Mutating a minibinder against bacterial gluconolaconase

Target sequence: MAIDLSTNRVVKTIVLPPSVVLPTTYLNDVRFDLRQGAEGVAYITDSSNAGVGGIIVVDIASGRAIRRLSNHATTNPERGFTPVVDGAVLMNRPADGPATPVAIASDAIALSADGSLLYYGPLSGRTLHAVPTALLRDAAVSEEGLGRAVRNLGRKGASDGIAEDDNGRVFAGDYENNAIRVLDQGSWTTVVSDPRISWPDTLSIGTDGYLYFIANQLHRQPGFHGGRDLRRKPYELLRIKVGAGPVLLRSQ

Starting binder sequence: RYLLVLILRNSNGEEVLKIFPIDIDSDDDDEIEVTVSDDDGDKTFRLRPSGDGEVSVDPKTKVFLVLV

Predicted starting complex, target first:
């Protein structure tokens, strides 16, 4: 199916100012709660590879944006993080120049089923963090106060993507261990581990009760192998039965 | 129901968020093709709608299809 937007009206265009978008910013992923404000709120992760992470909060109606948890311990790469994937330390390995550590900031993002928590973490880290969305949106809450509200939800594994189901379980990829992990009632367990789960990327829960993800072999890309692309196509689309639906935060 | 979300850099070098509501009445896992016209001309993106597919193929432009 082809969609041509040249004739469609853009519903919203929001210019993100330099106070929100830093020179090192990489706007990586977005989640919406359409029940907040007149036209909804967007939450965006900054997955900078220069070590400065953050969460960007955008009020859709006004176009106002604020940067929250900027350069915070939980939005930045975890200190001392050394990922091991398929038995090898993962390093940036350019065709020309020395290998350098992989240090990528906030990436994984999900909203809780009632929209009250934002789950997040850096690509270069193993811990799931959560923060109340009401405090994220409230510019009067200081960064120190916001930081005190961040919760440690335990060791999920190193994840590219996460997803919450409508029953409050949080699923996370584990790219170091070819696995999918789940937080259920305060405990992390492994749902599945299989060599075919070669870097699970975006996780999404369908209305059919399955968790879907692509194993995209990101650790085999040229930037990690001196310019050689070691990925083997086609990429696998995988699913596991979770018996629950997705989080949908929309106005009725 | 989906939001099509673009994060792009305009001709003035500013980061811009563009949001389009769209209805996709497909139960197929096939990719969809979206053409977006901006100040730099036409850009074509391929997206997967099944289970909240997100794809970015342009280093300066990211396109998301978000189930809402």
């Amino acid at each position: 199916m082809a969609i041509d937007l040249s004739t469609n009206r853009v519903v919203k265009t929001i210019v993100l100012p330099p106070s929100v978008v830093l020179p090192t910013t990489y706007l990586n992923d977005v989640r919406f709660d359409l029940r907040q404000g007149a036209e909804g709120v967007a939450y965006i992760t900054d997955s900078s590879n220069a070590g400065v992470g953050g969460i960007i909060v955008v009020d859709i109606a006004s176009g106002r944006a604020i940067r929250r948890l900027s350069n915070h311990a939980t939005t930045n790469p975890e200190r001392g993080f050394t990922p091991v994937v398929d038995g090898a330390v993962l390093m940036n390995r350019p065709a020309d120049g020395p290998a350098t550590p992989v240090a990528i900031a906030s990436d994984a993002i999900a909203l809780s089923a009632d929209g009250s928590l934002l789950y997040y973490g850096p690509l270069s880290g193993r811990t799931l963090h959560a923060v109340p969305t009401a405090l994220l949106r409230d510019a009067a809450v200081s960064e120190e106060g916001l930081g005190r509200a961040v919760r440690n939800l335990g060791r999920k594994g190193a994840s590219d993507g996460i997803a919450e189901d409508d029953n409050g379980r949080v699923f996370a990829g584990d790219y170091e261990n070819n696995a999918i992990r789940v937080l259920d009632q305060g405990s992390w367990t492994t749902v599945v581990s299989d060599p075919r789960i070669s870097w699970p990327d975006t996780l999404s829960i369908g209305t059919d009760g399955y968790l879907y993800f692509i194993a995209n072999q990101l650790h085999r890309q040229p930037g990690f192998h001196g310019g050689r692309d070691l990925r083997r196509k086609p990429y696998e689309l995988l699913r596991i039965k979770v018996g629950a639906g997705p989080v949908l935060l929309r106005s009725q | 129901r989906y939001l099509l979300v673009l994060i792009l850099r305009n001709s003035n070098g500013e980061e811009v968020l563009k949001i389009f509501p769209i209805d996709i009445d497909s139960d197929d896992d096939d990719e969809i093709e979206v053409t977006v016209s901006d100040d730099d001309g036409d850009k074509t993106f391929r997206l997967r709608p099944s289970g909240d597919g997100e794809v970015s193929v342009d280093p300066k432009t990211k396109v998301f299809l978000v189930l809402v």

All structures and effects here are computed, not measured, with each effect drawn from a comparison of predicted interfaces.

1. What does L4→V do to the binder's first strand, where L4 rests against target L5? Result: The predicted effect is negative, and the model cannot place the binder reliably. Valine is shorter and may not reach the target leucine as well. The starting sequence remains the working design.

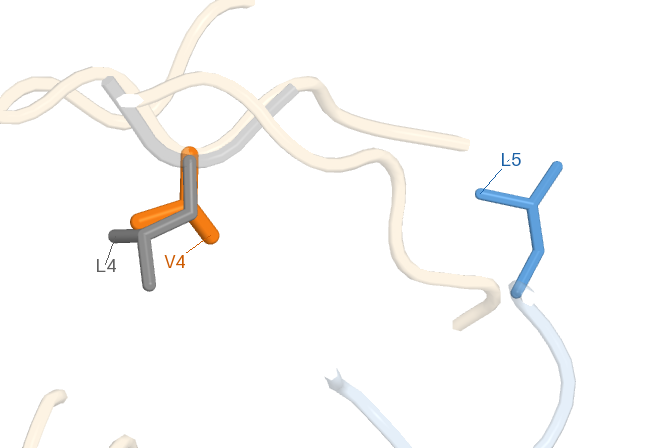
L4→V beside target L5, with the old side chain gray, the new one orange and target residues blue. Here and below, any dashes link polar atoms that lie close in one sampled model; a bond that most other predictions lack is treated as absent in the text.

2. Binder K62, in the sixth strand, lies against target Y26 and L27. How does K62→I fare? Result: The design is inferior by the score, has no dependable binding geometry and is dropped. This spot may prefer a side chain that can form hydrogen bonds, which isoleucine cannot.

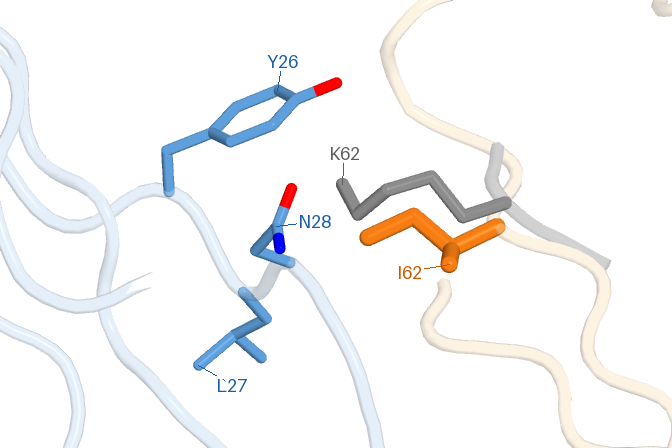
K62→I, overlaid on the earlier design's pose, with target Y26, L27 and N28.

3. What follows from F20→Y in the binder's second strand, where the phenylalanine touches target L5? Result: The modelled interface improves, and this becomes the working design. Y20 keeps L5 and adds target V11. Tyrosine probably preserves the ring's fit while extending its reach.

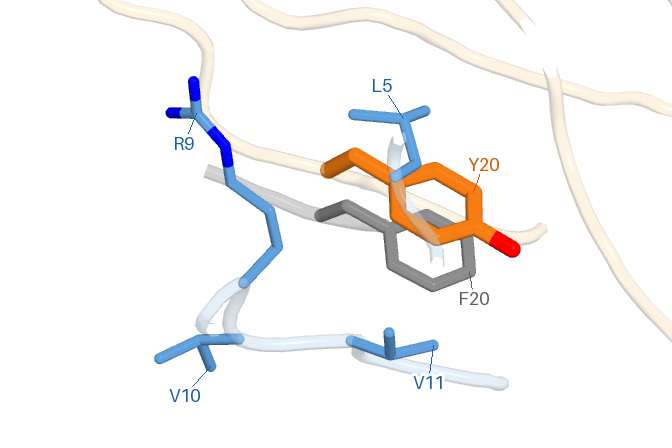
F20→Y among target L5, R9, V10 and V11.

4. Binder loop residue S50 meets target Y212, and F64 in the sixth strand covers target N28, D29 and V30. What about S50→A + F64→L? Result: The pair is predicted to stabilize the complex and is carried forward. A50 still meets Y212, while L64 keeps only D29. Binder K62 gains a hydrogen bond to the backbone of target N28, and binder R48 reaches target L237, though binder L17 and I19 each lose a contact. The smaller leucine may let the strand settle differently, but neither mutation is tested alone.

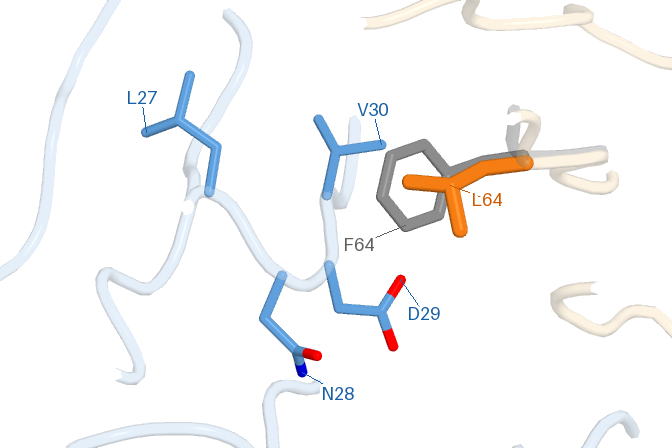
F64→L next to target L27, N28, D29 and V30.

5. How does the binder respond to L4→F + I7→V + K62→W? Its L4 and I7 touch target L5 and L27 respectively, and its K62 hydrogen-bonds to target N28. Result: The modelled interface deteriorates sharply, leaving no trustworthy placement, so the working design stands. The two large rings may crowd the interface, and tryptophan may be unable to reproduce the lysine's bonds. The cause cannot be narrowed to one mutation.

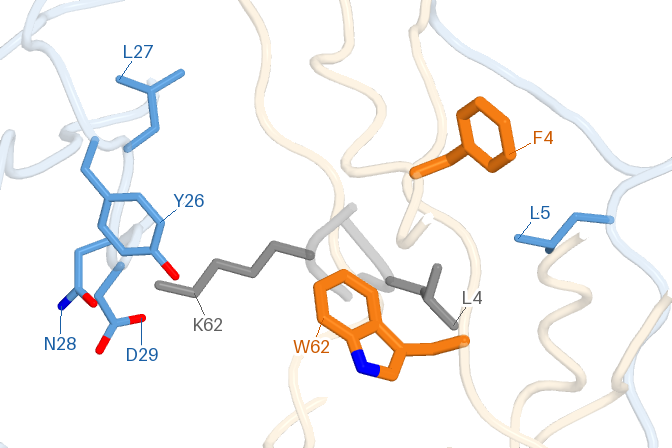
K62→W and L4→F, overlaid on the earlier design's pose, with target L5, Y26, L27, N28 and D29.

6. Binder L3 and V66, from the first and sixth strands, both contact target F32. What is the effect of L3→A + V66→E? Result: Affinity is expected to fall greatly, the binder's position becomes uncertain, and the pair is discarded. Trimming one side chain and charging the other probably strips F32 of nonpolar cover.

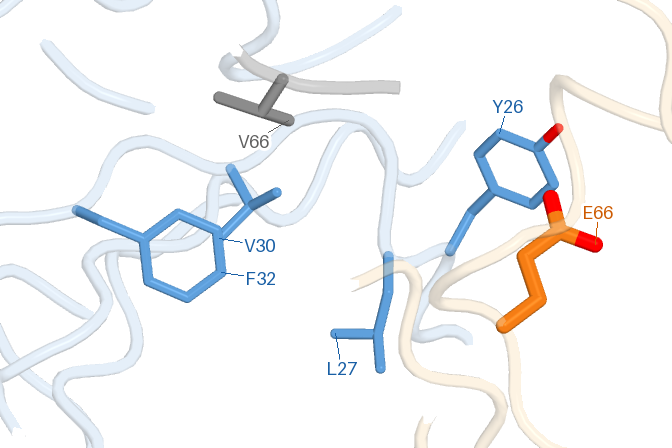
V66→E, overlaid on the earlier design's pose, with target Y26, L27, V30 and F32.

7. What happens with E15→I + E33→Y + K62→T? Binder E15 pairs its backbone with target L16 and touches V21 and L27. In the third strand, binder E33 pairs with target M1 and I3, while binder K62 bonds to target N28. Result: The design is about level by the score and is not adopted. Both backbone pairings survive, and I15 adds side-chain contact with L16. T62 gives up the N28 bonds and only grazes target Y26 and L27, while binder R9 gains hydrogen bonds to the backbone of target L22 and T25. Gains and losses may cancel.

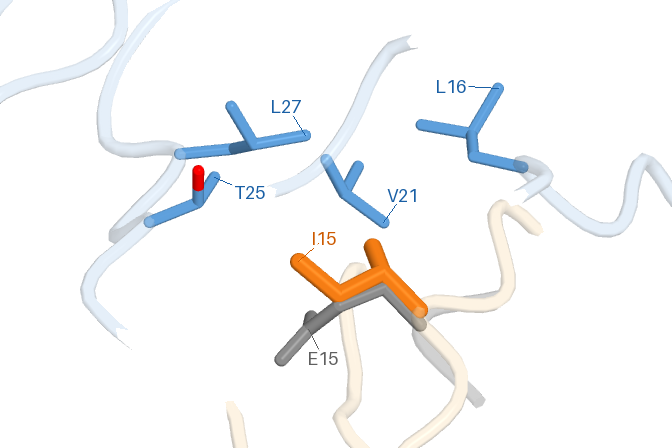
E15→I with target L16, V21, T25 and L27.

8. Binder E14, in the second strand, leans on target V15. How does E14→I compare? Result: It is far inferior by the score, yields no reliable complex and is set aside. The old contact does not explain this, since isoleucine would seem a natural partner for valine. The glutamate's charge or flexibility may matter.

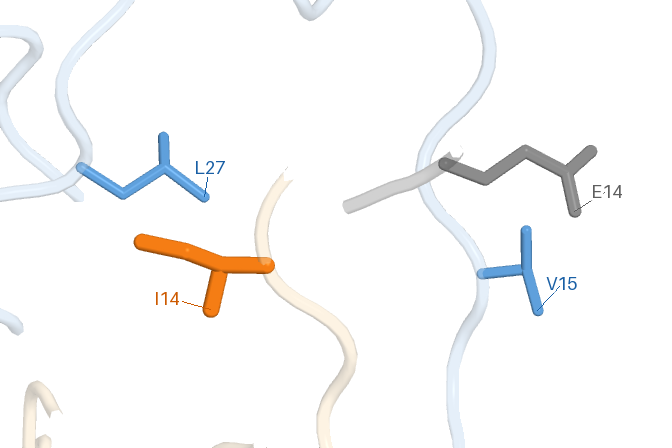
E14→I, overlaid on the earlier design's pose, near target V15 and L27.

9. What comes of E14→A + E15→M + E33→M + V68→Y? Binder E14 touches target V15, and binder E15 and E33 pair with target strands. The binder's terminal V68 meets target F32 and L34 and makes a backbone hydrogen bond to R250. Result: The predicted effect is strongly negative, with no credible docking, and none of the four is kept. Losing E14 again is one possible cause, as are the removal of three negative charges and the extra bulk at position 68.

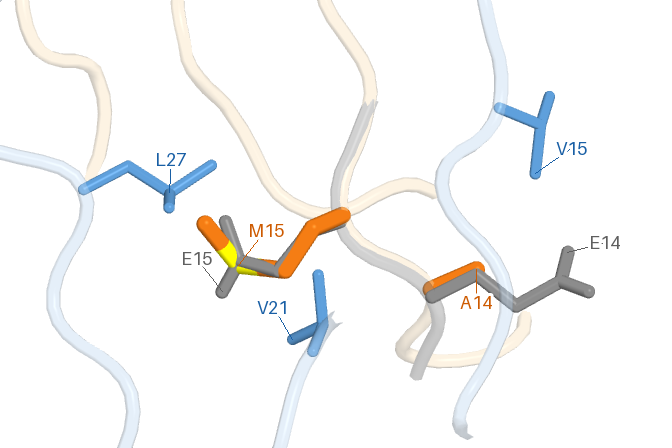
E15→M and E14→A near target V15, V21 and L27.

10. Binder L17 pairs its backbone with target I14 and sets its side chain against target L16 and I44. What does L17→Y do there? Result: It is predicted to destabilize the complex severely, and the model no longer settles on a placement. A rigid ring with a polar tip is probably a poor fit among these aliphatic residues. L17 stays.

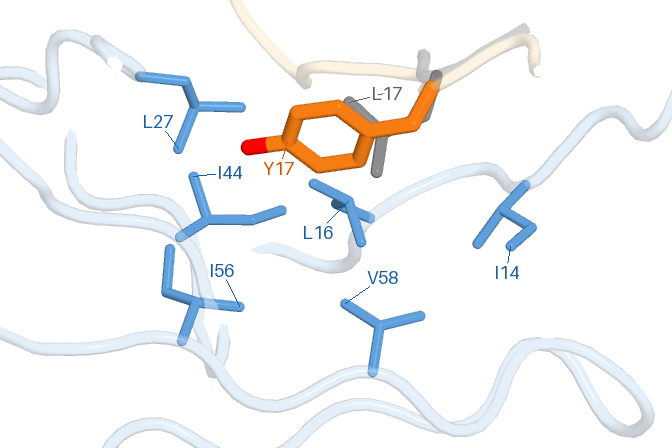
L17→Y, overlaid on the earlier design's pose, among target I14, L16, L27, I44, I56 and V58.

11. How does G51→A + D52→N + L67→K turn out? Binder loop residues G51 and D52 only brush target T202, with D52 also near S204. Binder L67, in the sixth strand, lies on target P246 and L248. Result: The set is expected to enhance affinity greatly and becomes the working design. A51 now contacts target Y212, F213 and I214, N52 sits against S204, and K67 retains both of the leucine's partners. Binder R48 also gains a hydrogen bond to the backbone of target Y235. The added methyl group and the loss of a negative charge may seat the loop more closely, although the credit cannot be divided among the three.

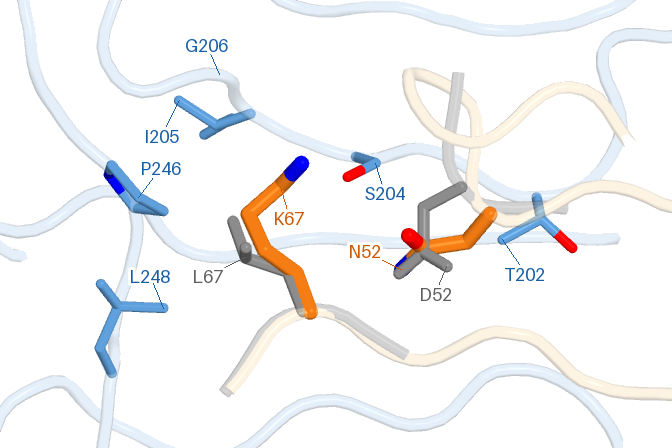
L67→K and D52→N with target T202, S204, I205, G206, P246 and L248.

12. Binder E33 pairs through its backbone with target M1 and I3. What changes when E33→D shortens its side chain? Result: The modelled interface deteriorates markedly, so E33 is retained. D33 keeps the pairing and adds target A2, while binder R48 loses its bond to target Y235. These small shifts hardly explain so large a drop. Aspartate's low preference for strands may contribute, which would fit the tolerance of strand-friendly tyrosine in design 7.

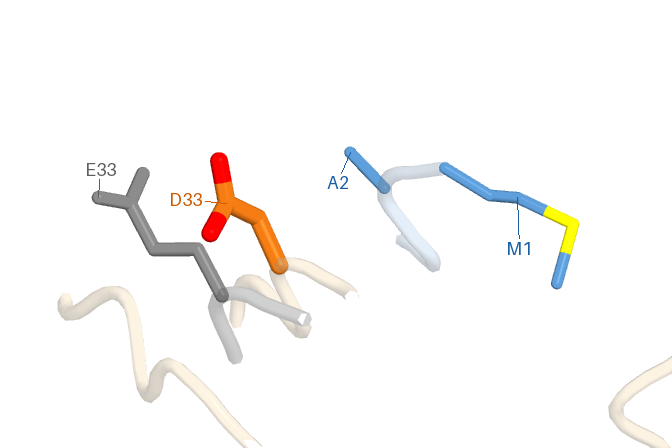
E33→D beside target M1 and A2.

13. What about A50→G, in a binder loop where the alanine touches target Y212 and its backbone bonds to target S204? Result: The mutation is expected to reduce affinity and is not kept. G50 holds the backbone bond but loses Y212, and binder K62 loses a hydrogen bond to target Y26. Both serine and alanine reached Y212, so the position probably benefits from at least a small side chain. Glycine may also loosen the loop.

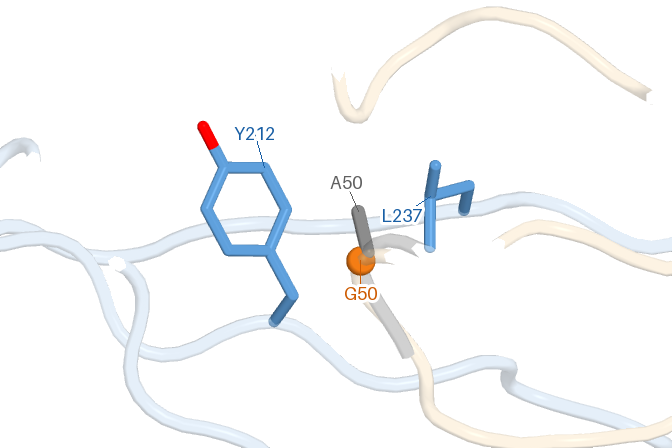
A50→G near target Y212 and L237.

14. Binder R1 sits close to the like charge of target R250, binder I24 touches target M1, and binder L64 meets target D29 and V30. Where does R1→Q + I24→M + L64→Y lead? Result: The design is much inferior by the score, lacks a convincing bound arrangement and is discarded. Any relief of charge repulsion seems to be outweighed. Tyrosine may be too bulky at position 64, but the other mutations could also be responsible.

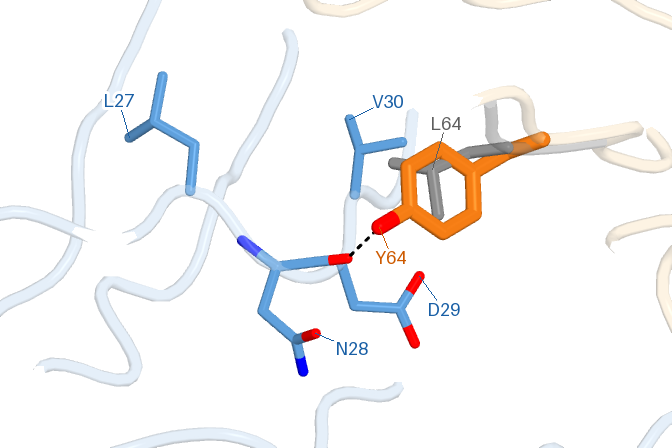
L64→Y with target L27, N28, D29 and V30.

15. What is the effect of E15→Q + D23→E + S56→V + K60→D? Binder E15 pairs with target L16 and touches V21, while the other three make no lasting contact with the target. Result: The predicted effect is positive, and all four enter the working design. Q15 keeps the pairing and adds side-chain contacts with target L16 and L27. E23 and V56 only skim target M1 and Y26 respectively, and D60 stays clear. Binder I19 gains backbone pairing with target V11, and binder Y20 shifts from V11 to target N8 and V10. Neutral glutamine may suit its nonpolar neighbors better than glutamate, though its contribution is not isolated.

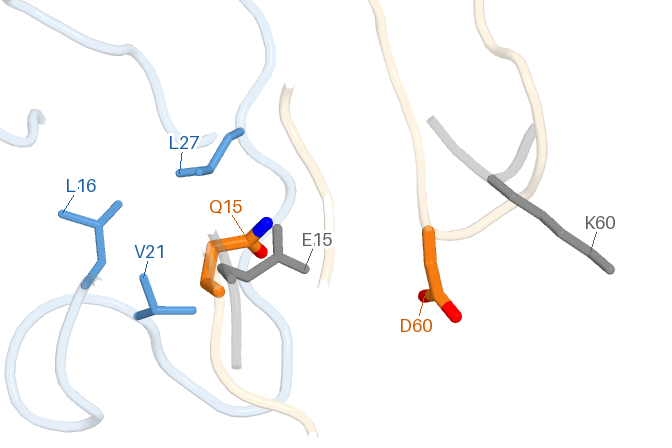
E15→Q and K60→D, shown with target L16, V21 and L27.

16. How does N52→Q + K62→L + L64→Q fare? Binder N52 touches target S204, binder K62 hydrogen-bonds to target Y26 and the N28 backbone, and binder L64 rests on target D29 and V30. Result: The set is predicted to destabilize the complex substantially and is dropped. Q52 keeps S204, and Q64 forms hydrogen bonds to D29 and the V30 backbone. L62 touches N28 but makes neither of the lysine's bonds, and binder Q15 loses side-chain contact with target L16 and L27. The new bonds apparently do not offset these losses.

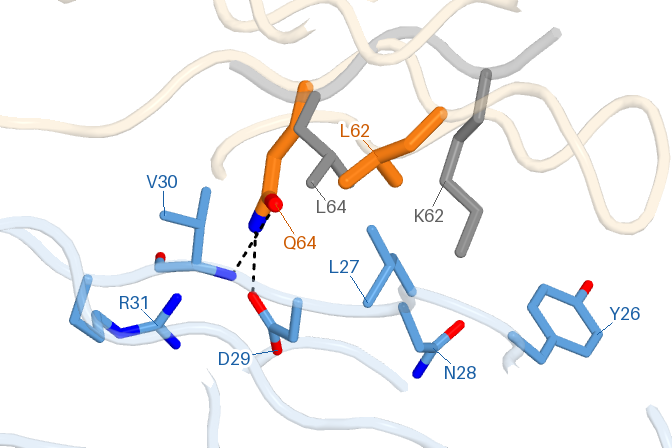
L64→Q and K62→L along target Y26, L27, N28, D29, V30 and R31.

Design 15 is the best overall, far superior to the start by the score and with a confidently predicted interface. It carries E15→Q + F20→Y + D23→E + S50→A + G51→A + D52→N + S56→V + K60→D + F64→L + L67→K.

Final binder sequence: RYLLVLILRNSNGEQVLKIYPIEIDSDDDDEIEVTVSDDDGDKTFRLRPAANGEVVVDPDTKVLLVKV

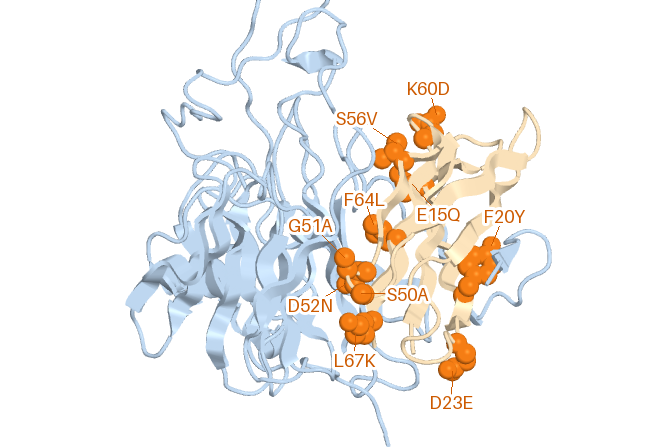
The final complex, with the target pale blue, the binder pale orange and side chains that differ from the start as orange spheres.

The predictions favor a binder that pairs backbones with the target in two places: binder positions 15, 17 and 19 along target V11 to L16, and binder positions 33 and 35 along target M1 to L5. Nonpolar side chains supply much of the rest, with binder L3, V5, V66 and V68 around target F32, binder L4 and Y20 on target L5, and binder L17 against target L16.

The best-scoring arrangement also has alanines at binder positions 50 and 51 against target Y212 to I214, and neutral amides at 15 and 52. Binder L64 lies on target D29 and V30, K62 bonds to target Y26 and N28, and K67 bonds to target S204 and I205. Several of these choices are supported only in combination.

The single mutations argue against valine at binder position 4, isoleucine at 14 or 62, tyrosine at 17, aspartate at 33 and glycine at 50, so the glutamates at 14 and 33 are worth keeping. Combined mutations also caution against thinning or charging the cover over target F32.